The target was the acyl carrier protein from Saccharothrix.

Target sequence: MSVEIVNAISTVIRELIPEYEGDIDLSSNFEEMGVDSLSRVDLVVALEREFSVTIPDSVLAELTTVGDLVAFVESAETAGSVAR

Starting minibinder sequence: SSKFREIFDKLAEENPAEFLSFAKFLKKNRDLEGLSEEEKFREVDEAFEEYLEQESDEESIEKLEKMREKFRKLKDEELQ

The predicted pose of the binder on its target:
């Protein structure tokens, strides 16, 4: 579950910021990777579609690291009881 | 970084939650990939109109209208 989410995040970030060549892991900071306001929205929208979750705008404004996003998506999936 | 992204960063600075709400609407309802800058500005302005038509909360409407005016002002400055 977490691996799938991290992989999805990494894939989207590589697409959004092709010039970023560093590692992407749970401690990775969005600002340091160059994920600006619109890129963060693109990332969230992609994850909402892939995992069938809703990420509230208040949560989106507070996300700082990849790990923050992974934790929220995991929590939202568990609450939703979606088939796997 | 494009002029378009710089404008949106400034909008997000003023009203983060409202910007993110509008930006999610924009991304879900419009595909801006491959459009010229002029086309992107037009699509975003139309998205503002659509979003405002759906919104009924007076406080949210006021904030979104101010954001749309700032978007138009910054757009005019970038196109000079």
């Amino acid at each position: 579950m977490s691996v799938e989410i991290v992989n999805a995040i990494s894939t989207v970030i590589r697409e959004l910021i092709p010039e970023y060549e560093g590692d992407i892991d749970l401690s990775s900071n969005f600002e340091e990777m160059g994920v600006d306001s619109l890129s963060r929205v693109d990332l969230v929208v992609a994850l909402e579609r892939e995992f069938s979750v809703t990420i509230p705008d208040s949560v989106l404004a507070e996300l700082t690291t990849v790990g923050d996003l992974v934790a929220f998506v995991e929590s939202a999936e568990t609450a939703g009881s979606v088939a796997r | 970084s494009s002029k378009f992204r710089e404008i949106f960063d400034k909008l997000a600075e003023e009203n983060p939650a409202e910007f993110l709400s509008f930006a999610k609407f924009l991304k879900k309802n419009r595909d801006l990939e491959g459009l010229s800058e002029e086309e992107k500005f037009r699509e975003v302005d139309e998205a503002f109109e659509e979003y405002l038509e759906q919104e009924s909360d007076e406080e949210s409407i006021e904030k979104l209208e101010k954001m749309r005016e700032k978007f138009r002002k910054l757009k005019d400055e970038e196109l000079q």

All structures and binding outcomes described here were predicted by computation, and none was measured.

The first variant replaced S with A at position 21, in the binder's second helix, where the serine had hydrogen-bonded to target D57. The replacement was predicted to be neutral, and the starting design remained the running best. Alanine only grazed D57, which suggested that the hydrogen bond had contributed little.

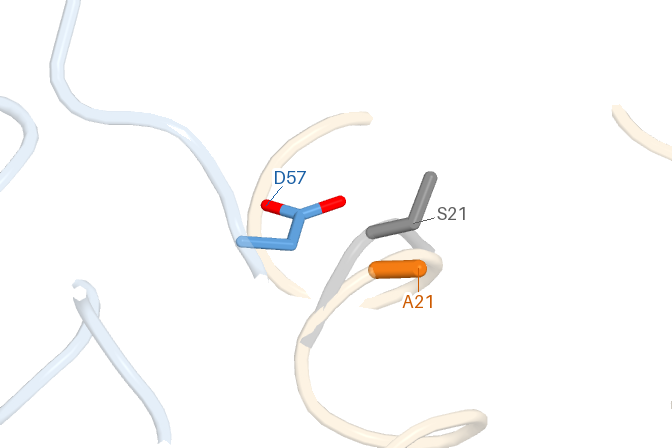
S to A at position 21 beside target D57, with the old side chain in gray, the new one in orange and the target in blue. Throughout, dashed lines are the polar contacts of just the one model drawn; the description keeps to bonds found in a majority of the models.

Next came K to F at position 24, on the same helix. The lysine had formed salt bridges with target E48 and D57 and a hydrogen bond to the backbone of I55. The predicted effect was negligible, so the lysine stayed. The ring lay against target V44, V45, E48, I55, D57 and L60, and several contacts shifted elsewhere. Nonpolar packing may have made up for the lost polar bonds in this partly acidic, partly hydrophobic patch.

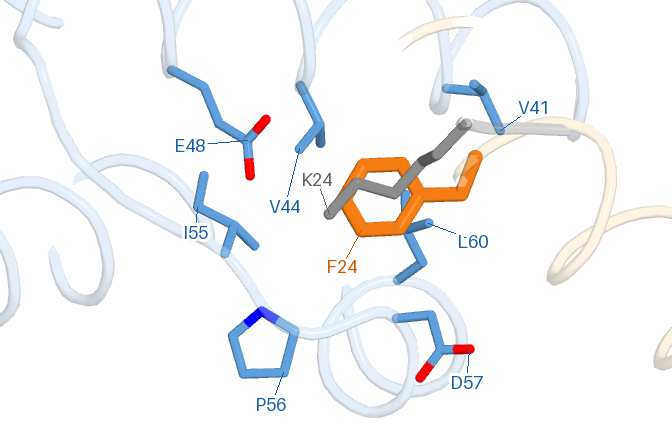
K to F at position 24, with target V41, V44, E48, I55, P56, D57 and L60.

The third variant combined F to M at position 8, K to R at position 24 and E to P at position 58. In the binder's first helix, F8 had rested on target L38. K24 had bonded to target E48, D57 and I55, while binder E58, in the fourth helix, had no lasting contact. Together they gave a predicted gain and became the running best. M8 and R24 kept their predecessors' partners, and P58 stayed off the target. Binder F19 picked up target L38, while K27 lost target V41 and K28 lost target V45 and E48. These contacts did not single out a cause.

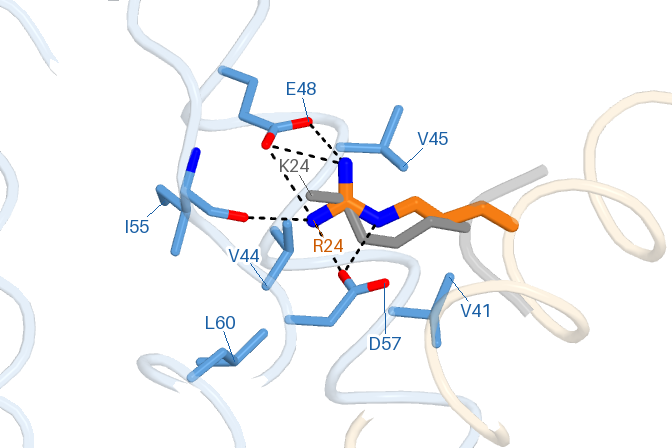
K to R at position 24, with target V41, V44, V45, E48, I55, D57 and L60.

A to L at position 17 followed, near the start of the second helix, where alanine had only brushed target D57, S58 and A61. It was predicted to be beneficial and joined the running best. Leucine packed against D57 and S58, probably filling space that a methyl group had left empty.

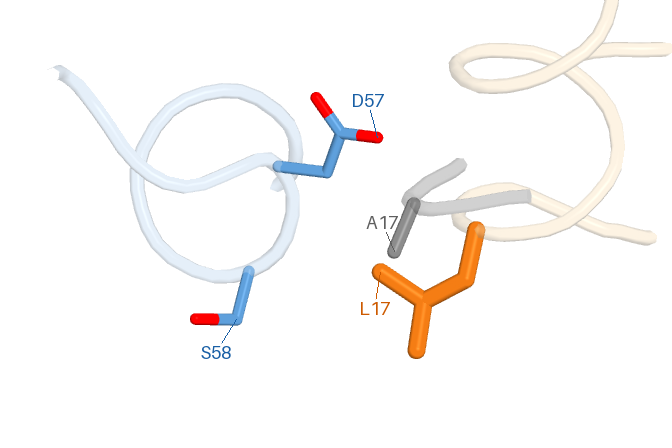
A to L at position 17, with target D57 and S58.

Another variant carried A to K at position 23, a second-helix site in light contact with target L38 and V41. The predicted effect was strongly negative, and alanine was retained. No reliable binding arrangement emerged. A long, charged side chain was probably hard to accommodate so close to these hydrophobic residues.

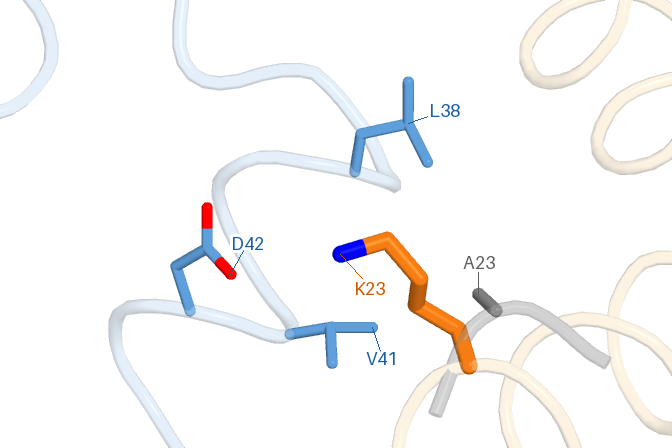
A to K at position 23, with target L38, V41 and D42.

R to K at position 24 restored the original residue, removing an arginine that had bonded to target E48, D57 and the I55 backbone. This brought a predicted loss, so arginine stayed. Lysine now held only the salt bridge to D57. Arginine's longer reach and broad guanidinium group may have spanned the site more easily, although lysine had managed to do so in the starting design.

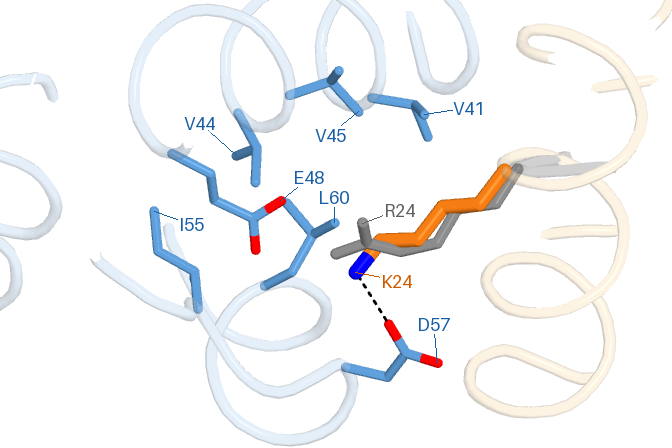
R to K at position 24, with target V41, V44, V45, E48, I55, D57 and L60.

The seventh variant had M to Q at position 8, where methionine had leaned on target L38. It was predicted to be highly deleterious and was dropped. Glutamine still touched L38, so the likely problem was chemistry: a polar amide is a poorer partner for leucine than the nonpolar methionine or phenylalanine that had sat there before.

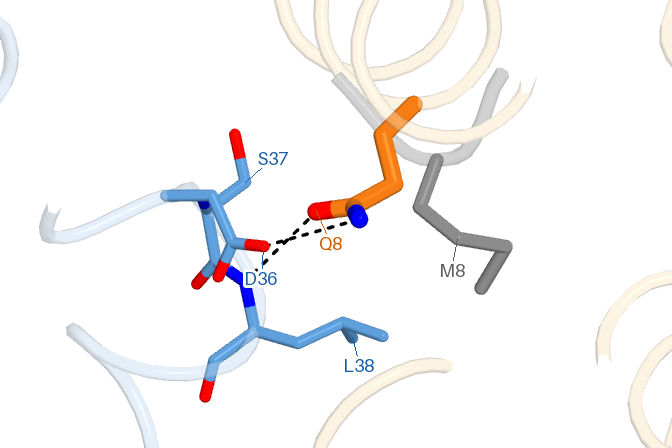
M to Q at position 8, with target D36, S37 and L38.

A to V at position 23 again changed the alanine lying lightly against target L38 and V41. No appreciable change was predicted, and the running best kept alanine. Valine packed more fully on both residues. Binder R5 gained contacts with target L38 and S39, and K27 with V41, but binder F19 lost L38. The site seemed to have room for a small nonpolar side chain without rewarding the extra bulk.

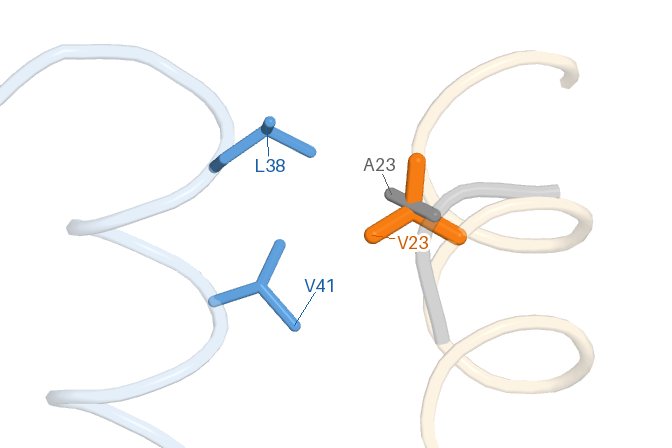
A to V at position 23, with target L38 and V41.

The next variant brought together D to N at position 9, A to M at position 12 and L to F at position 17. In the first helix, D9 had hydrogen-bonded to the side chain and backbone of target S37, which A12 only skimmed. L17 had covered target D57 and S58. The predicted effect was negative, and none was kept. N9 preserved the hydrogen bonds and added contact with target D36, M12 pressed on S37, and F17 touched D57 but not S58. Binder R5 moved from target D36 to L38 and S39, and F19 lost L38. The lost packing may have mattered, but no single replacement could be blamed.

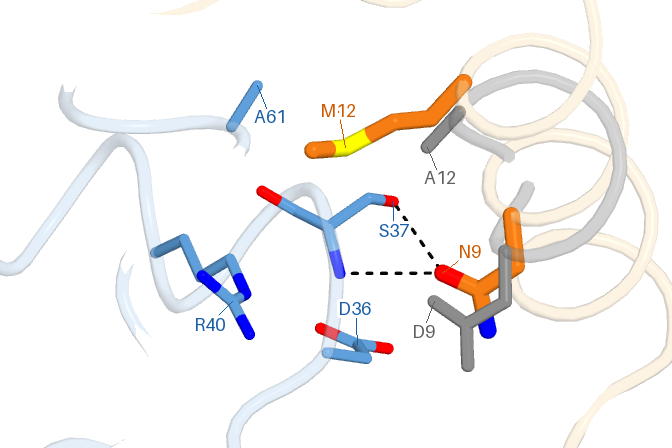
D to N at position 9 and A to M at position 12, with target D36, S37, R40 and A61.

L to F at position 20 altered a second-helix residue that had packed against target D57, L60 and A61. A predicted gain made this the running best. Phenylalanine kept those partners and reached target S37 and V41 as well, while binder R5 gained a hydrogen bond to target S39. The larger ring probably filled this largely nonpolar surface more completely.

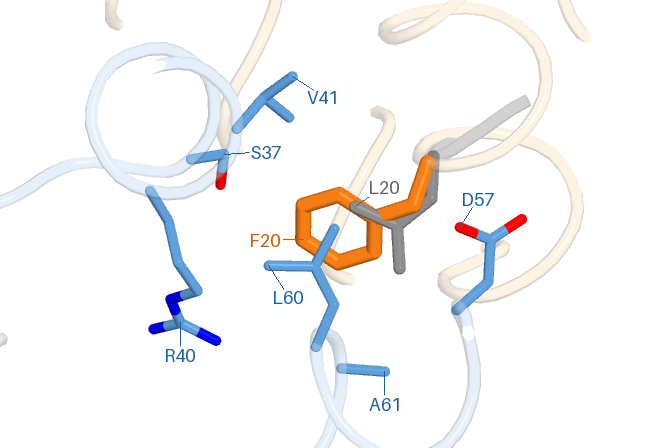
L to F at position 20, with target S37, R40, V41, D57, L60 and A61.

The eleventh variant contained F to I at position 19, F to L at position 20 and R to E at position 24. F19 had touched target S37 and L38, F20 had stretched from target S37 and V41 to D57, L60 and A61, and R24 had bonded to target E48, D57 and I55. The result was a large predicted loss, and the variant was discarded. Its placement on the target was too uncertain to assign contacts. Glutamate would be expected to repel E48 and D57, though removing the two rings could also have contributed.

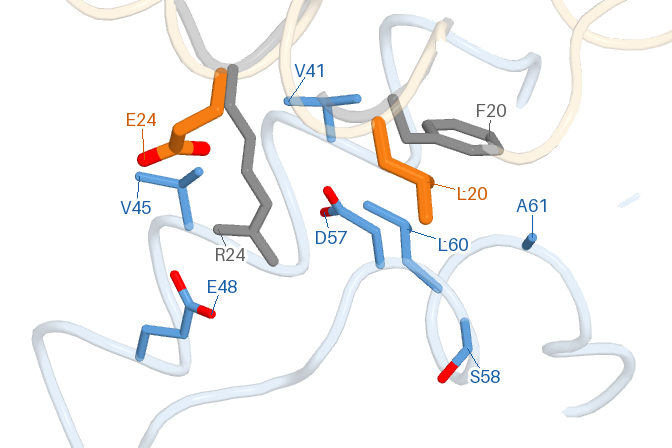
F to L at position 20 and R to E at position 24, laid onto the earlier design's pose, with target V41, V45, E48, D57, S58, L60 and A61.

D to E at position 76 involved a fourth-helix residue with no persistent target contact. It was predicted to be neutral and was not adopted. Glutamate kept the same charge and also stayed clear of the target, which probably explained the result.

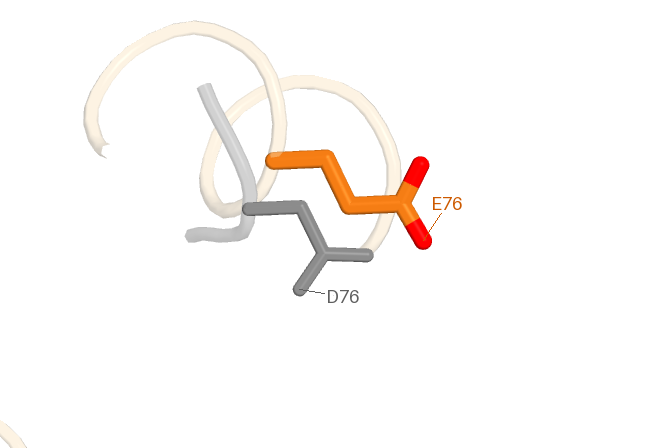
D to E at position 76, with no target residue near enough to draw.

R to W at position 5, L to F at position 17 and A to G at position 23 were then tried together. R5, in the first helix, had made a salt bridge with target D36 and a hydrogen bond with S39. L17 had rested on target D57 and S58, and A23 had grazed target L38 and V41. The combination was predicted to be severely deleterious, leaving the running best unchanged. W5 lay on D36 and L38 without the polar bonds, F17 again missed S58, and G23 made only faint contact. Binder P16 gained target A61, and L26 gained target L38 as K27 lost it. Glycine may also have weakened the helix, but the individual effects could not be separated.

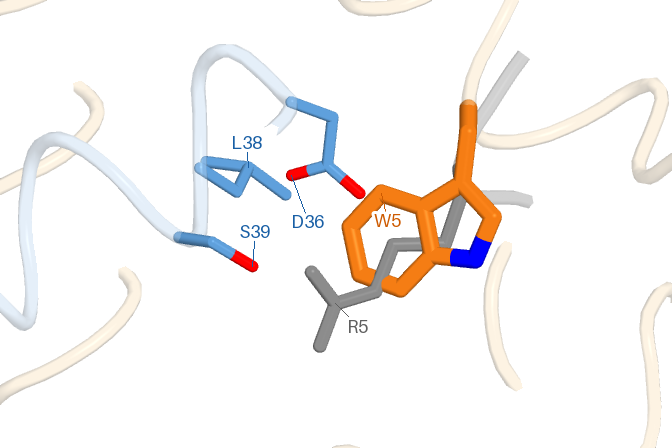
R to W at position 5, with target D36, L38 and S39.

S to A at position 60 changed another fourth-helix residue that had no regular contact with the target. The predicted effect was negligible, and serine stayed. Alanine likewise made no steady contact, consistent with a site outside the interface.

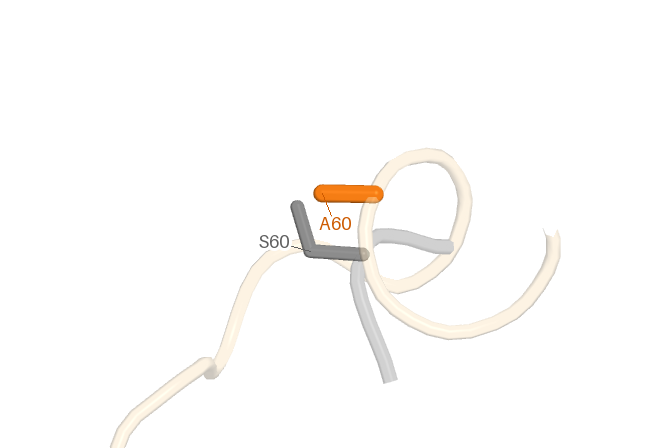
S to A at position 60, with no target residue close enough to show.

The following variant combined F to Y at position 19, F to L at position 48 and E to A at position 78. Binder F19 had packed against target S37 and L38, whereas binder F48 and E78, in the third and fourth helices, had no lasting target contacts. The predicted effect was positive, and all three entered the running best. Y19 stayed against S37 and hydrogen-bonded to it, giving up L38, while binder R5 lost its bond to target S39. L48 and A78 remained off the interface. The tyrosine hydroxyl was a plausible cause, but the other replacements could have acted through the binder's fold.

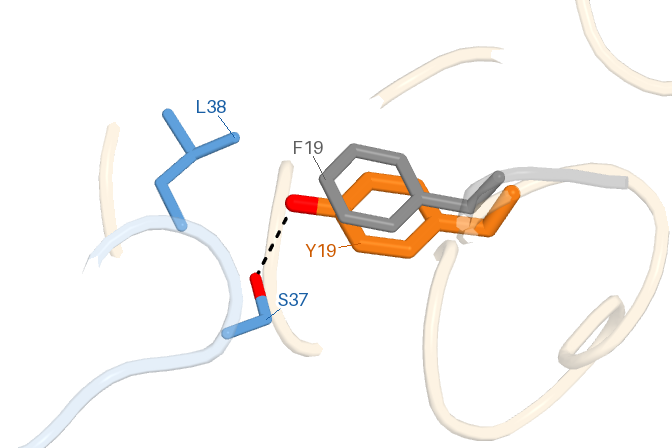
F to Y at position 19, with target S37 and L38.

P to E at position 16, Y to P at position 19 and A to G at position 23 all fell in the second helix. P16 had lightly touched target A61, Y19 had packed and hydrogen-bonded at target S37, and A23 had brushed target L38 and V41. A large loss was predicted, and none was carried forward. The complex could not be modelled with confidence. Proline and glycine within a helix tend to destabilize it, so this set may have disrupted the main binding helix as well as removing the tyrosine's bond.

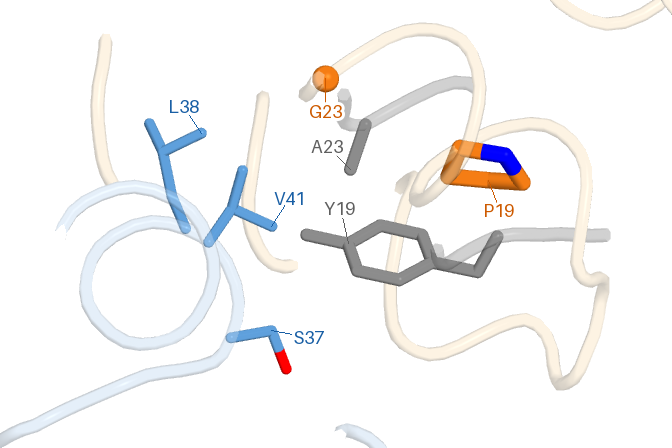
Y to P at position 19 and A to G at position 23, with target S37, L38 and V41.

R to E at position 5 reversed the charge of a residue that by then simply rested against target D36. It was predicted to be neutral, so arginine remained. Glutamate also touched D36, despite their like charges. That tolerance suggested that charge at this position mattered little in this design.

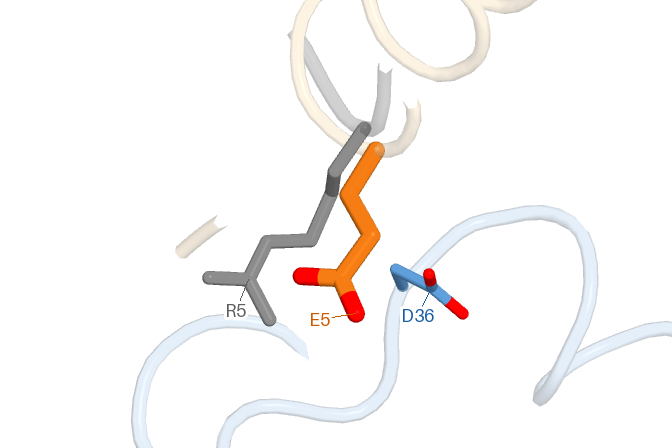
R to E at position 5, with target D36.

The overall best design carried F to M at position 8, A to L at 17, F to Y at 19, L to F at 20, K to R at 24, F to L at 48, E to P at 58 and E to A at 78. It showed a large predicted gain over the start, with a confidently modelled interface.

Final sequence: SSKFREIMDKLAEENPLEYFSFARFLKKNRDLEGLSEEEKFREVDEALEEYLEQESDPESIEKLEKMREKFRKLKDEALQ

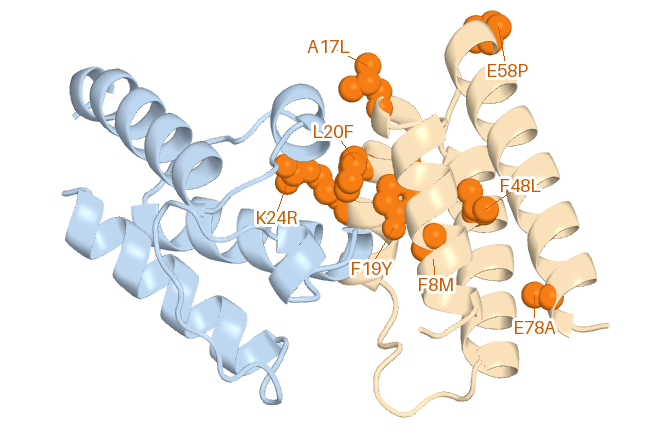
The final complex, with the target in pale blue, the binder in pale orange and the side chains that differ from the start as orange spheres.

Overall, the predictions favored a binder whose second helix carried most of the interface. They preferred phenylalanine at position 20 over target S37, V41, D57, L60 and A61, leucine at 17 against target D57 and S58, and arginine over lysine at 24 to engage target E48, D57 and the I55 backbone. Target L38 was met by binder F4, M8, L26 and K27, with a nonpolar side chain favored at position 8, and K27 also paired with target D42. Target S37 formed hydrogen bonds with binder D9 and Y19, although neither residue's contribution was isolated. Position 23 suited a small nonpolar residue, either alanine or valine.

The clearest things to avoid, by these predictions, were glutamine at position 8 and lysine at 23. An acid at 24, phenylalanine at 17, glycine at 23 and proline at 19 were also suspect, though they appeared only in combinations. The single replacements at binder positions 5, 21, 60 and 76 made little predicted difference.